Designing a minibinder against a ribosomal protein acetyltransferase

The surface covered by the binder included a short helix, its flanking loops and a neighbouring stretch of β-sheet, with exposed hydrophobic side chains bordered by charged ones. It belonged to the [ribosomal protein bS18]-alanine N-acetyltransferase of an Oscillospiraceae bacterium. The 73-residue binder met it mainly through its first and third helices. All structures and binding effects here were calculated, and only experiments could confirm them.

Target sequence: MDIVMTHLTEDYLHSLAELEKQCFVTPWTLAMFAGELTNPVTEYRLLVDGKTPVAYMGLWCVADEGQITNVAVHPAYRRRGLAKRLIQYFIDYARDKNLSCLTLEVRESNEAAQALYKKMGFTVVGRRNRYYEGKEDAILMTLFLHEAP

Starting binder: MSEELREVERIVRWHLNWFSNAARELGVDVEEELREIREEKEKYLEAGDPEGFKYYLARALRRLRRKVFGYNV

Co-folded model of the target and the binder:
């Protein structure tokens, strides 16, 4: 049973939107993902089991910064290294594009994700107070890409 | 218009439209933020500094995603 990496295409939009609903309180909608097909600065990778997306990661490259928009793994597929696989792909991608950093925000309570990001070289660089609906702070984490491996 | 200016205009136009639609769908008011981005774009472009605007835009897009969605992974 092989989980394969592929890129975002129109054929995956509906199933990706369904995955998103299972992962987030405020999910991106079908229309928001559809917009990414024409986004001039985006890069997406999906992990699919057969034809079904079970994880994905998106990136907006603006100036010299790669802004990770979302990382999602289907609840039934967690703890299989899928998030690490996506993160490593985008670290390599960012180095190939000569980005100076990758940035993300992660929920304060999501200790597992924070630990994974730290293991992969991300450091905490800030904290943001809750947004208009949120009740939880975001932890800002950045991977600085100035050094050779 | 130089190739760099065209690139900036395309990136801004796409993102302002995307956030306008996303915020409306989620019931979040971002009109002030979108207006500020347009104003800053004009200032940077009039100063001949489209690259400097891209660094401003990177920060502005992070703030917009935070306001509209309030999370990241």
């Amino acid at each position: 049973m092989d989980i394969v990496m592929t890129h975002l295409t129109e054929d995956y939009l509906h199933s990706l939107a369904e995955l998103e609903k299972q992962c987030f309180v405020t999910p991106w909608t079908l229309a928001m993902f559809a917009g990414e097909l024409t986004n001039p600065v985006t890069e997406y990778r999906l992990l699919v089991d057969g034809k079904t997306p079970v994880a994905y990661m998106g990136l907006w490259c603006v100036a010299d910064e790669g802004q990770i928009t979302n990382v999602a793994v289907h609840p039934a597929y967690r703890r299989r290294g899928l998030a690490k696989r996506l993160i490593q792909y985008f670290i390599d991608y960012a180095r190939d594009k000569n980005l100076s950093c990758l940035t993300l925000e992660v929920r304060e309570s999501n200790e597992a994700a924070q630990a994974l990001y730290k293991k992969m070289g991300f450091t905490v660089v800030g904290r943001r107070n809750r947004y208009y609906e949120g009740k939880e702070d975001a932890i800002l984490m950045t991977l600085f890409l100035h050094e050779a491996p | 218009m130089s190739e760099e200016l065209r690139e900036v205009e395309r990136i801004v136009r796409w993102h302002l439209n995307w956030f306008s639609n996303a915020a409306r769908e989620l019931g979040v008011d971002v009109e002030e933020e979108l207006r500020e981005i347009r104003e800053e774009k004009e200032k940077y472009l009039e100063a001949g500094d489209p690259e400097g605007f891209k660094y401003y835009l990177a920060r502005a897009l992070r703030r917009l995603r935070r306001k509209v969605f309030g999370y990241n992974v």

Edits always refer to the binder. Each mutant was built on and compared with the best design so far, called the reference, which was initially the starting binder.

The first mutant was F69Y+V73A. F69, in helix 3, lay against target W28 and M32, and V73, at the tail's tip, touched target N70. The prediction placed it far below the reference. Y69 kept both partners and A73 paired with the backbone of target E105, but binder W18 lost its hold on target W28 and its hydrogen bond to M32. An added hydroxyl may have disturbed this hydrophobic cluster, though neither edit was tested alone.

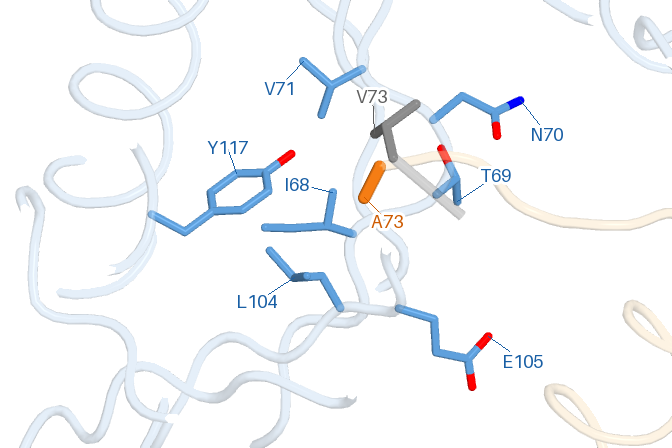
V73A near target N70, L104 and E105, with the old side chain gray, the new one orange and target residues blue. The close-ups each come from a single predicted structure, whose polar contacts are dashed; the description keeps to bonds found in a majority of the models.

In W14F+N72H, the helix 1 tryptophan had covered target G35, E36 and T38 to P40, hydrogen bonding to T38, while N72 in the tail only grazed target N70. Relative to the reference, the pair seemed to leave predicted complex formation about unchanged, and was not kept. F14 gave up the hydrogen bond and target E36, while H72 reached target R107, Y132 and E133. Losses and gains may have cancelled.

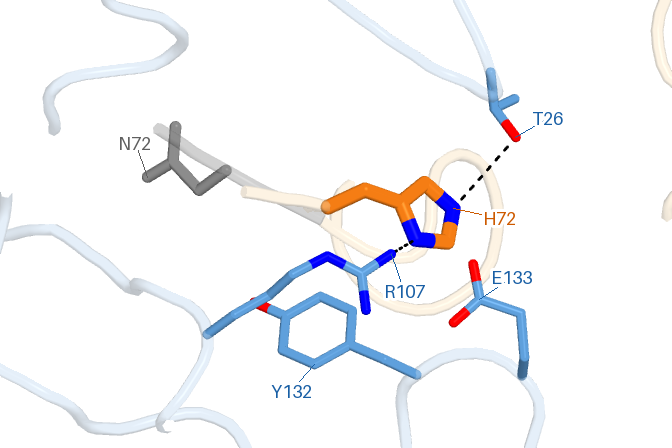
N72H with target R107, Y132 and E133, the old binder overlaid on the new pose.

A22L+L26D changed two helix 1 residues that both rested on target M32. Against the reference, it lost heavily on predicted affinity. L22 found no stable partner and D26 scarcely reached the methionine. Leucine may have been too large for the alanine's place, and a carboxylate is a poor neighbour for a nonpolar side chain.

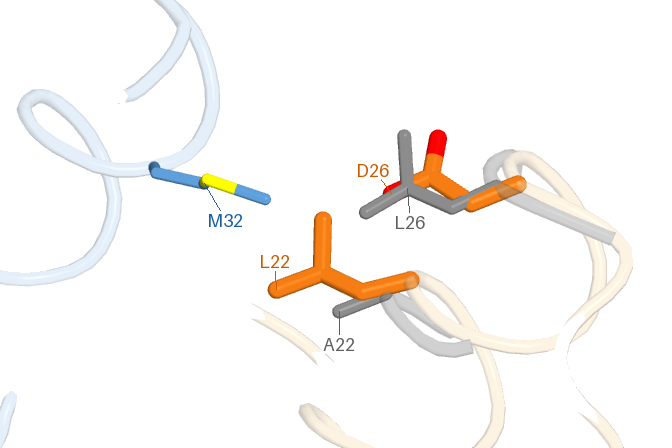
A22L+L26D around target M32, the old binder overlaid on the new pose.

Next came L26Y+A58G+L61Y+R62K. L26 touched target M32; in helix 3, A58 sat on target V62, L61 on W60, and R62 formed a salt bridge with target E65. The set was expected to lower affinity. K62 preserved the bridge and Y61 spanned target W60 and V62, but Y26 moved to target T26 and P27, and G58 lost its packing. Uncovering M32 and putting flexible glycine in a helix were both plausible costs.

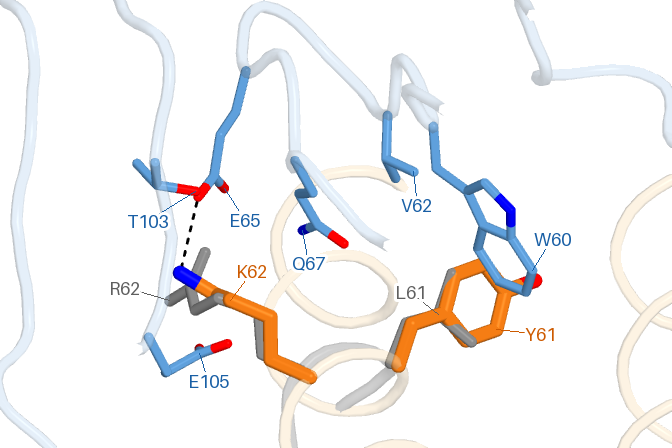
L61Y+R62K with target W60, V62, E65 and Q67.

Y55W+F69S altered both ends of helix 3. Y55 lay on target A63 and D64, hydrogen bonding to the latter, and F69 covered target W28 and M32. In this model, the binder appeared much worse at binding. W55 extended to target E65 but lost the hydrogen bond, and S69 offered only a hydrogen bond to target W28. That was probably a poor exchange for a ring's hydrophobic surface.

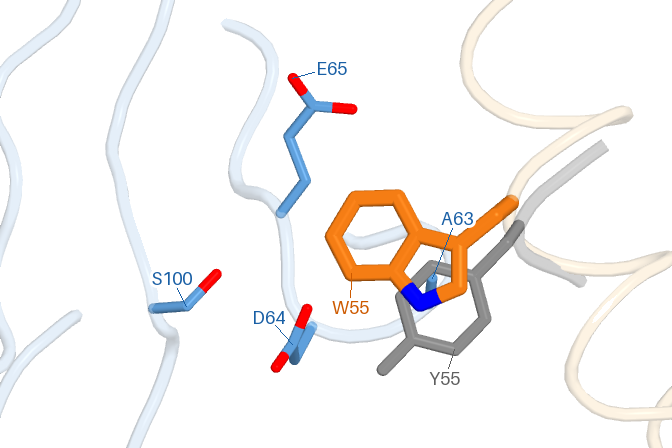
Y55W beside target A63, D64 and E65.

L26I+V73Y replaced the leucine on target M32 and the valine on target N70. Here the edits lowered predicted binding. I26 retained M32 and added target T26, while Y73 moved to target F24 and R107. The contacts did not explain the decline, although β-branched isoleucine generally suits helices less well than leucine.

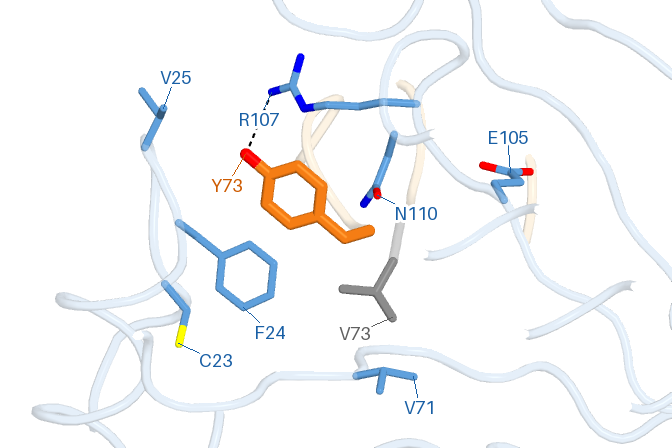
V73Y near target F24 and R107.

G70A+N72Y edited the tail, where G70 had no lasting contact and N72 brushed target N70. The calculation put it far below the reference. A70 met target Y131 and Y72 met target T26, but binder R65 lost its packing on target W60 and Q67, and binder Y55 its hydrogen bond. Glycine can adopt turns that alanine resists, so a redirected tail may have unsettled helix 3.

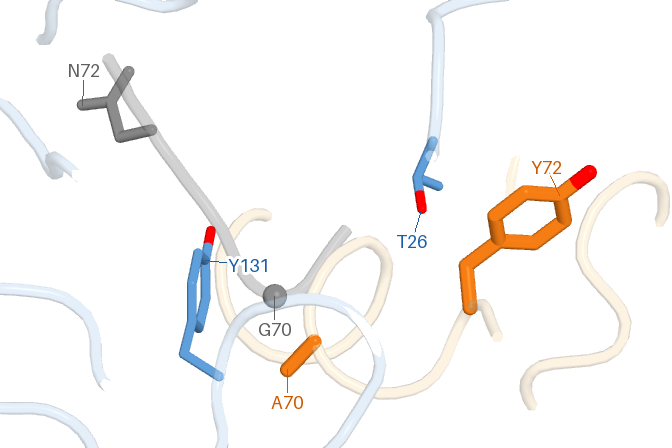
G70A+N72Y with target Y131 and T26, the old binder overlaid on the new pose.

In A58N+F69M, the alanine had packed on target V62 and bonded through its backbone to target Q67, and the phenylalanine had covered target W28 and M32. Relative to the reference, the pair was predicted to strongly disfavor complex formation. N58 added hydrogen bonds to target E65 and Q67, and M69 kept both partners, yet binder R65 no longer packed on Q67. Crowding at 58 or loss of the rigid ring at 69 could have outweighed the new bonds.

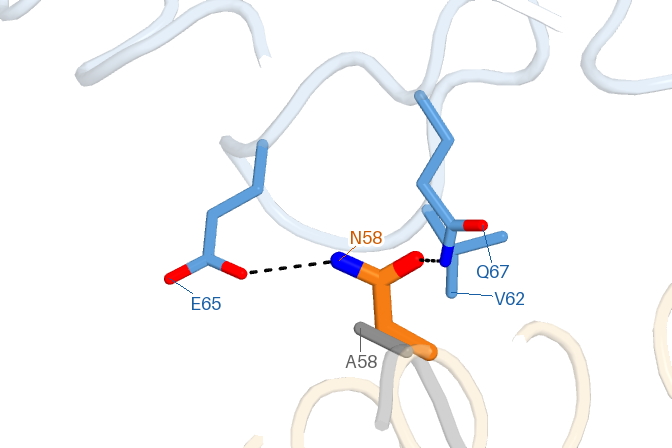
A58N with target V62, E65 and Q67.

W18L+G70M+Y71D+V73I combined helix 1 and tail edits. W18 touched target W28, M32 and W60 and hydrogen bonded to the M32 backbone. G70 was free, Y71 grazed target R107, and V73 touched target N70. Against the reference, this mutant lost badly on computed affinity. D71 made a salt bridge with R107, I73 reached target Y117 and M70 stayed free. However, L18 held only W60, and binder A22 and E25 lost their contacts, suggesting that the large ring had anchored helix 1.

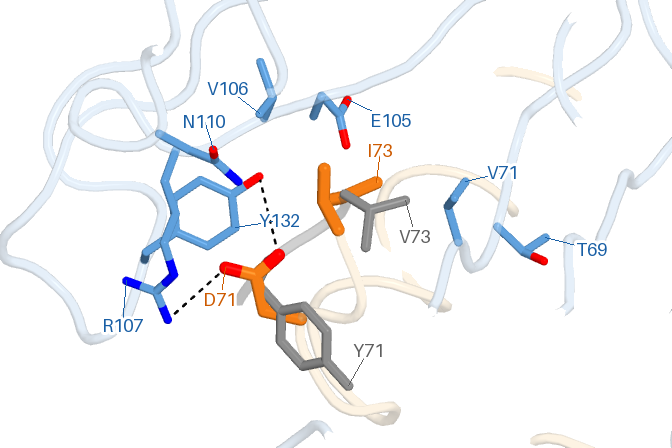
Y71D+V73I with target V106 and R107.

A58F+L61M changed the helix 3 residues resting on target V62 and W60, respectively. The pair was expected to lower affinity sharply. No reliable arrangement of the complex emerged, so new contacts could not be read. A phenyl ring may simply not have fitted where the helix backbone approached the sheet.

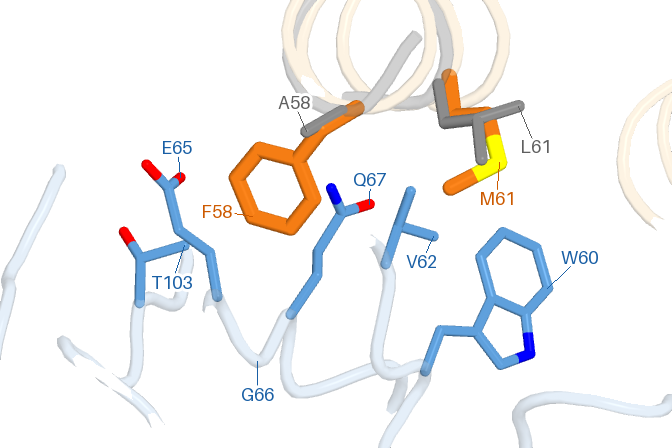
A58F+L61M with target W60, V62 and Q67.

L5A+H15F edited helix 1, where L5 had no regular partner and H15 lay on target W60. In this model, the binder appeared better at binding, and the mutant became the reference. A5 stayed clear of the target, while F15 touched both target V41 and W60. A nonpolar ring probably suited that pair better than histidine, although the edits were not separated.

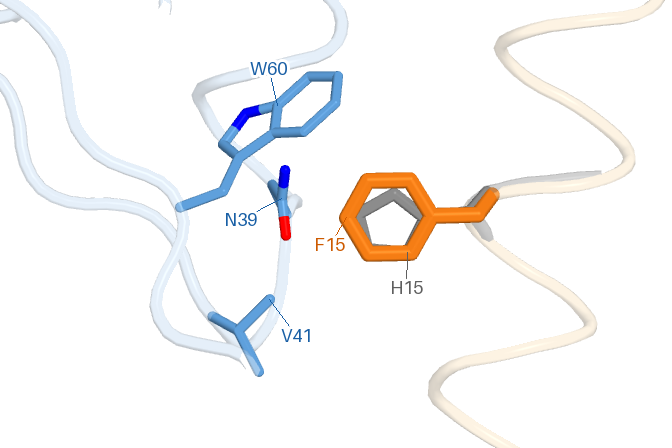
H15F with target N39, V41 and W60.

In D29M+K67R, the loop residue D29 had no consistent contact, and K67 in helix 3 just reached target Y131. Here predicted binding held roughly steady, and the reference stayed. Neither new side chain engaged the target, as might be expected of peripheral positions.

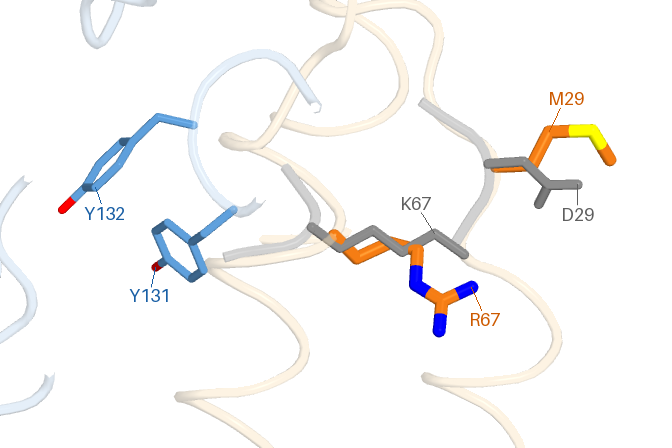
K67R near target Y131 and Y132.

F15M+Y55N replaced the ring on target V41 and W60 and the tyrosine on target A63 and D64. The prediction ranked it below the reference. M15 had no persistent contact, N55 hardly reached A63, and binder W14 rearranged toward target W60. Losing aromatic coverage at one or both sites was the likely cost.

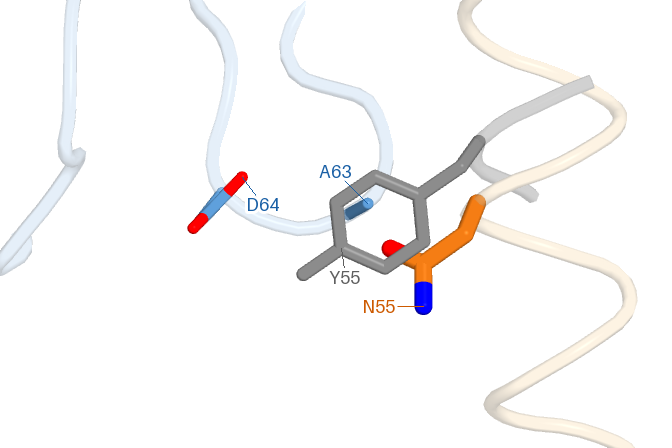
Y55N beside target A63 and D64.

R63D+R66F+V68M+Y71A changed late helix 3 and the tail. R63 and V68 had no firm contacts, and Y71 by now touched target A138. R66 formed a salt bridge with target E105 and touched Y131, but also pressed against the like-charged target R128. Relative to the reference, the set was predicted to favor complex formation, and it became the new reference.

D63 formed a salt bridge with target R128, and F66 packed on target R128, R130 and A138, its backbone bonding to R130. M68 skimmed target T26, while A71 fitted against target V106 and R107. Binder N72 and V73 now paired with the target backbone around E105. Relief of charge repulsion and a closer-fitting tail probably helped, though no single edit could be credited.

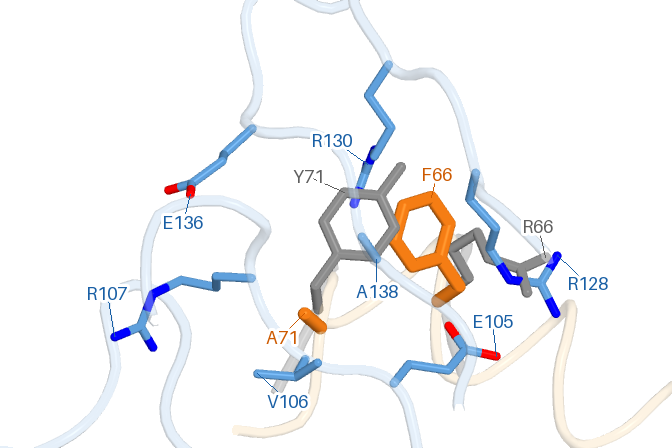
R66F+Y71A with target V106, R107, R128, R130 and A138.

W14F+W18F+A71P+N72H followed. W14 covered target G35 and its neighbours, W18 touched target W28, M32 and W60, A71 sat on target V106 and R107, and N72 bonded to the backbones of target I68, T69, V71 and E105. Against the reference, it roughly tied on predicted affinity and was set aside. Both phenylalanines kept most of the packing without the hydrogen bonds, and P71 added target A138. H72 bonded to target E20 and packed on F24, W28 and N70, perhaps offsetting lost backbone pairing. Aromatic coverage seemed more important than the indole hydrogen bonds.

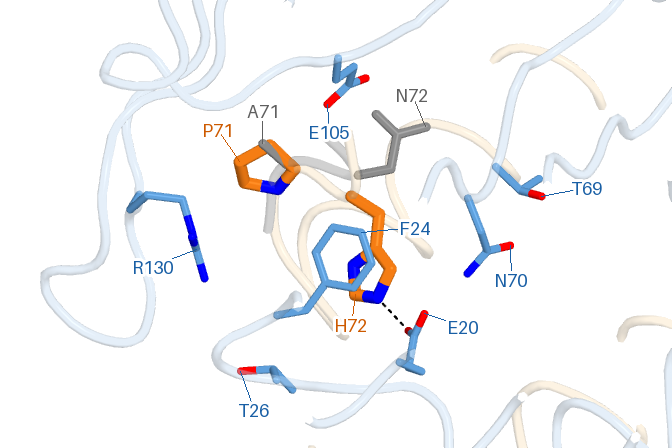
A71P+N72H with target E20, F24 and N70.

L57H+L61F+D63E+R65Y lay wholly in helix 3. L57 touched target V62, L61 touched target W60, D63 paired with target R128, and R65 lay across target W60, Q67 and T69, bonding to Q67. The set was expected to lower affinity greatly. H57 and E63 kept their partners, but F61 lost contact, and Y65 left Q67 while adding bonds to target W28, T69 and N70. Binder R62 traded target E65 for E105. The rings may have disrupted the helix's fit on the sheet.

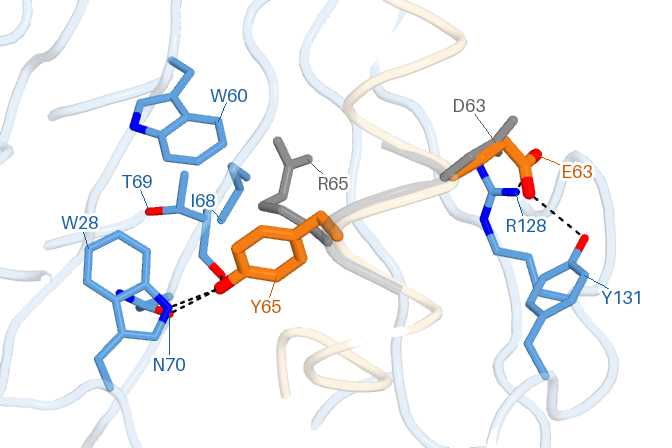
D63E+R65Y with target W28, W60, N70 and R128.

F15M+N72S revisited the ring on target V41 and W60 and the asparagine bonded to the target backbone. In this model, the binder appeared no better or worse at binding, so the reference stood. M15 retained W60, and S72 preserved backbone pairing with target V71 and E105. This hinted that Y55N had been the costlier edit in F15M+Y55N, though the backgrounds differed.

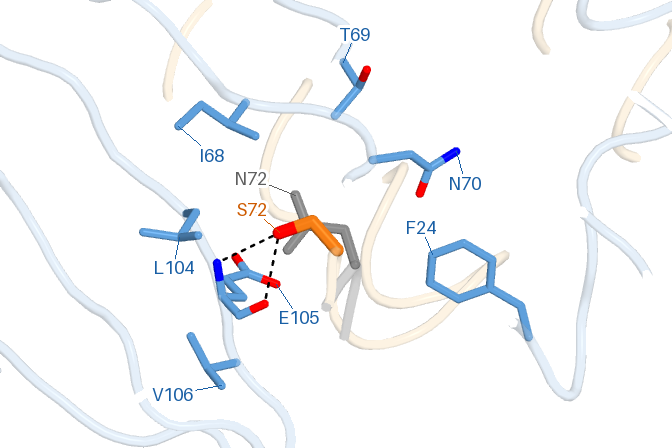
N72S with target T69, N70 and E105.

In W14N+A58S+R62Y+A71N, W14 had covered the target from G35 to P40, A58 had touched target V62, R62 had paired with target E65, and A71 had rested on target V106 and R107. Here predicted binding fell steeply. The binder shifted, N14 held only target N39, and N71 made glancing contacts. S58 bonded to target E65 and Q67, but Y62 could not replace the salt bridge. Several anchors were probably weakened together.

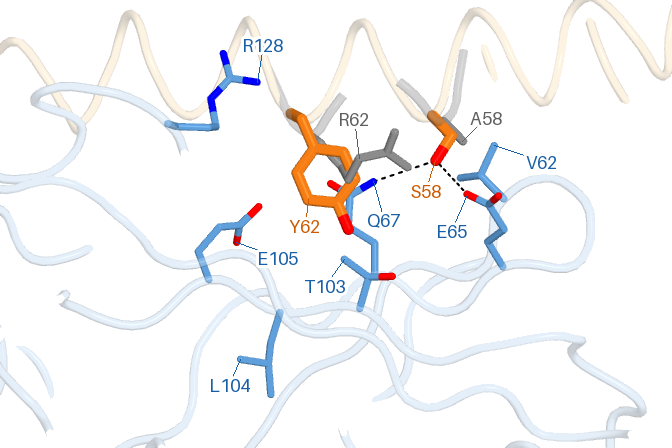
A58S+R62Y with target V62, E65, Q67 and E105.

The best design therefore carried L5A+H15F+R63D+R66F+V68M+Y71A. It was predicted to bind far better than the start, with a confidently modelled interface.

Final binder: MSEEAREVERIVRWFLNWFSNAARELGVDVEEELREIREEKEKYLEAGDPEGFKYYLARALRDLRFKMFGANV

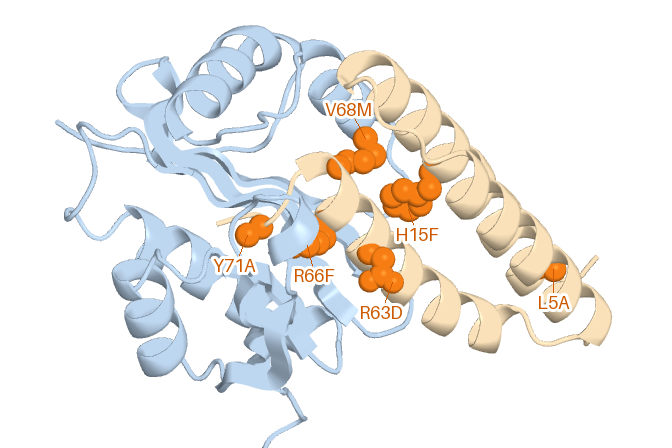
The final complex, with the target pale blue, the binder pale orange and side chains changed from the start as orange spheres.

Overall, the predictions favored hydrophobic coverage of target W28, M32, V41 and W60. That meant aromatic rings at binder positions 14 and 18, phenylalanine at 69, phenylalanine or perhaps methionine at 15, and retention of A22, L26 and L61. Along the sheet, they favored binder Y55 by target D64, a small alanine at 58 on target V62, and binder R62 and R65 facing target E65 and Q67. Near target R128, they favored an acid at 63 and a nonpolar ring at 66, followed by a tail with G70, a compact residue at 71 and backbone pairing to the target.

The changes to avoid, each inferred from combined edits, were polar replacements in the hydrophobic cluster, shrinking 14 or 18 to non-aromatic residues, and enlarging 22 or 58. Extra hydrogen bonds or salt bridges seldom made up for disturbed packing in these predictions.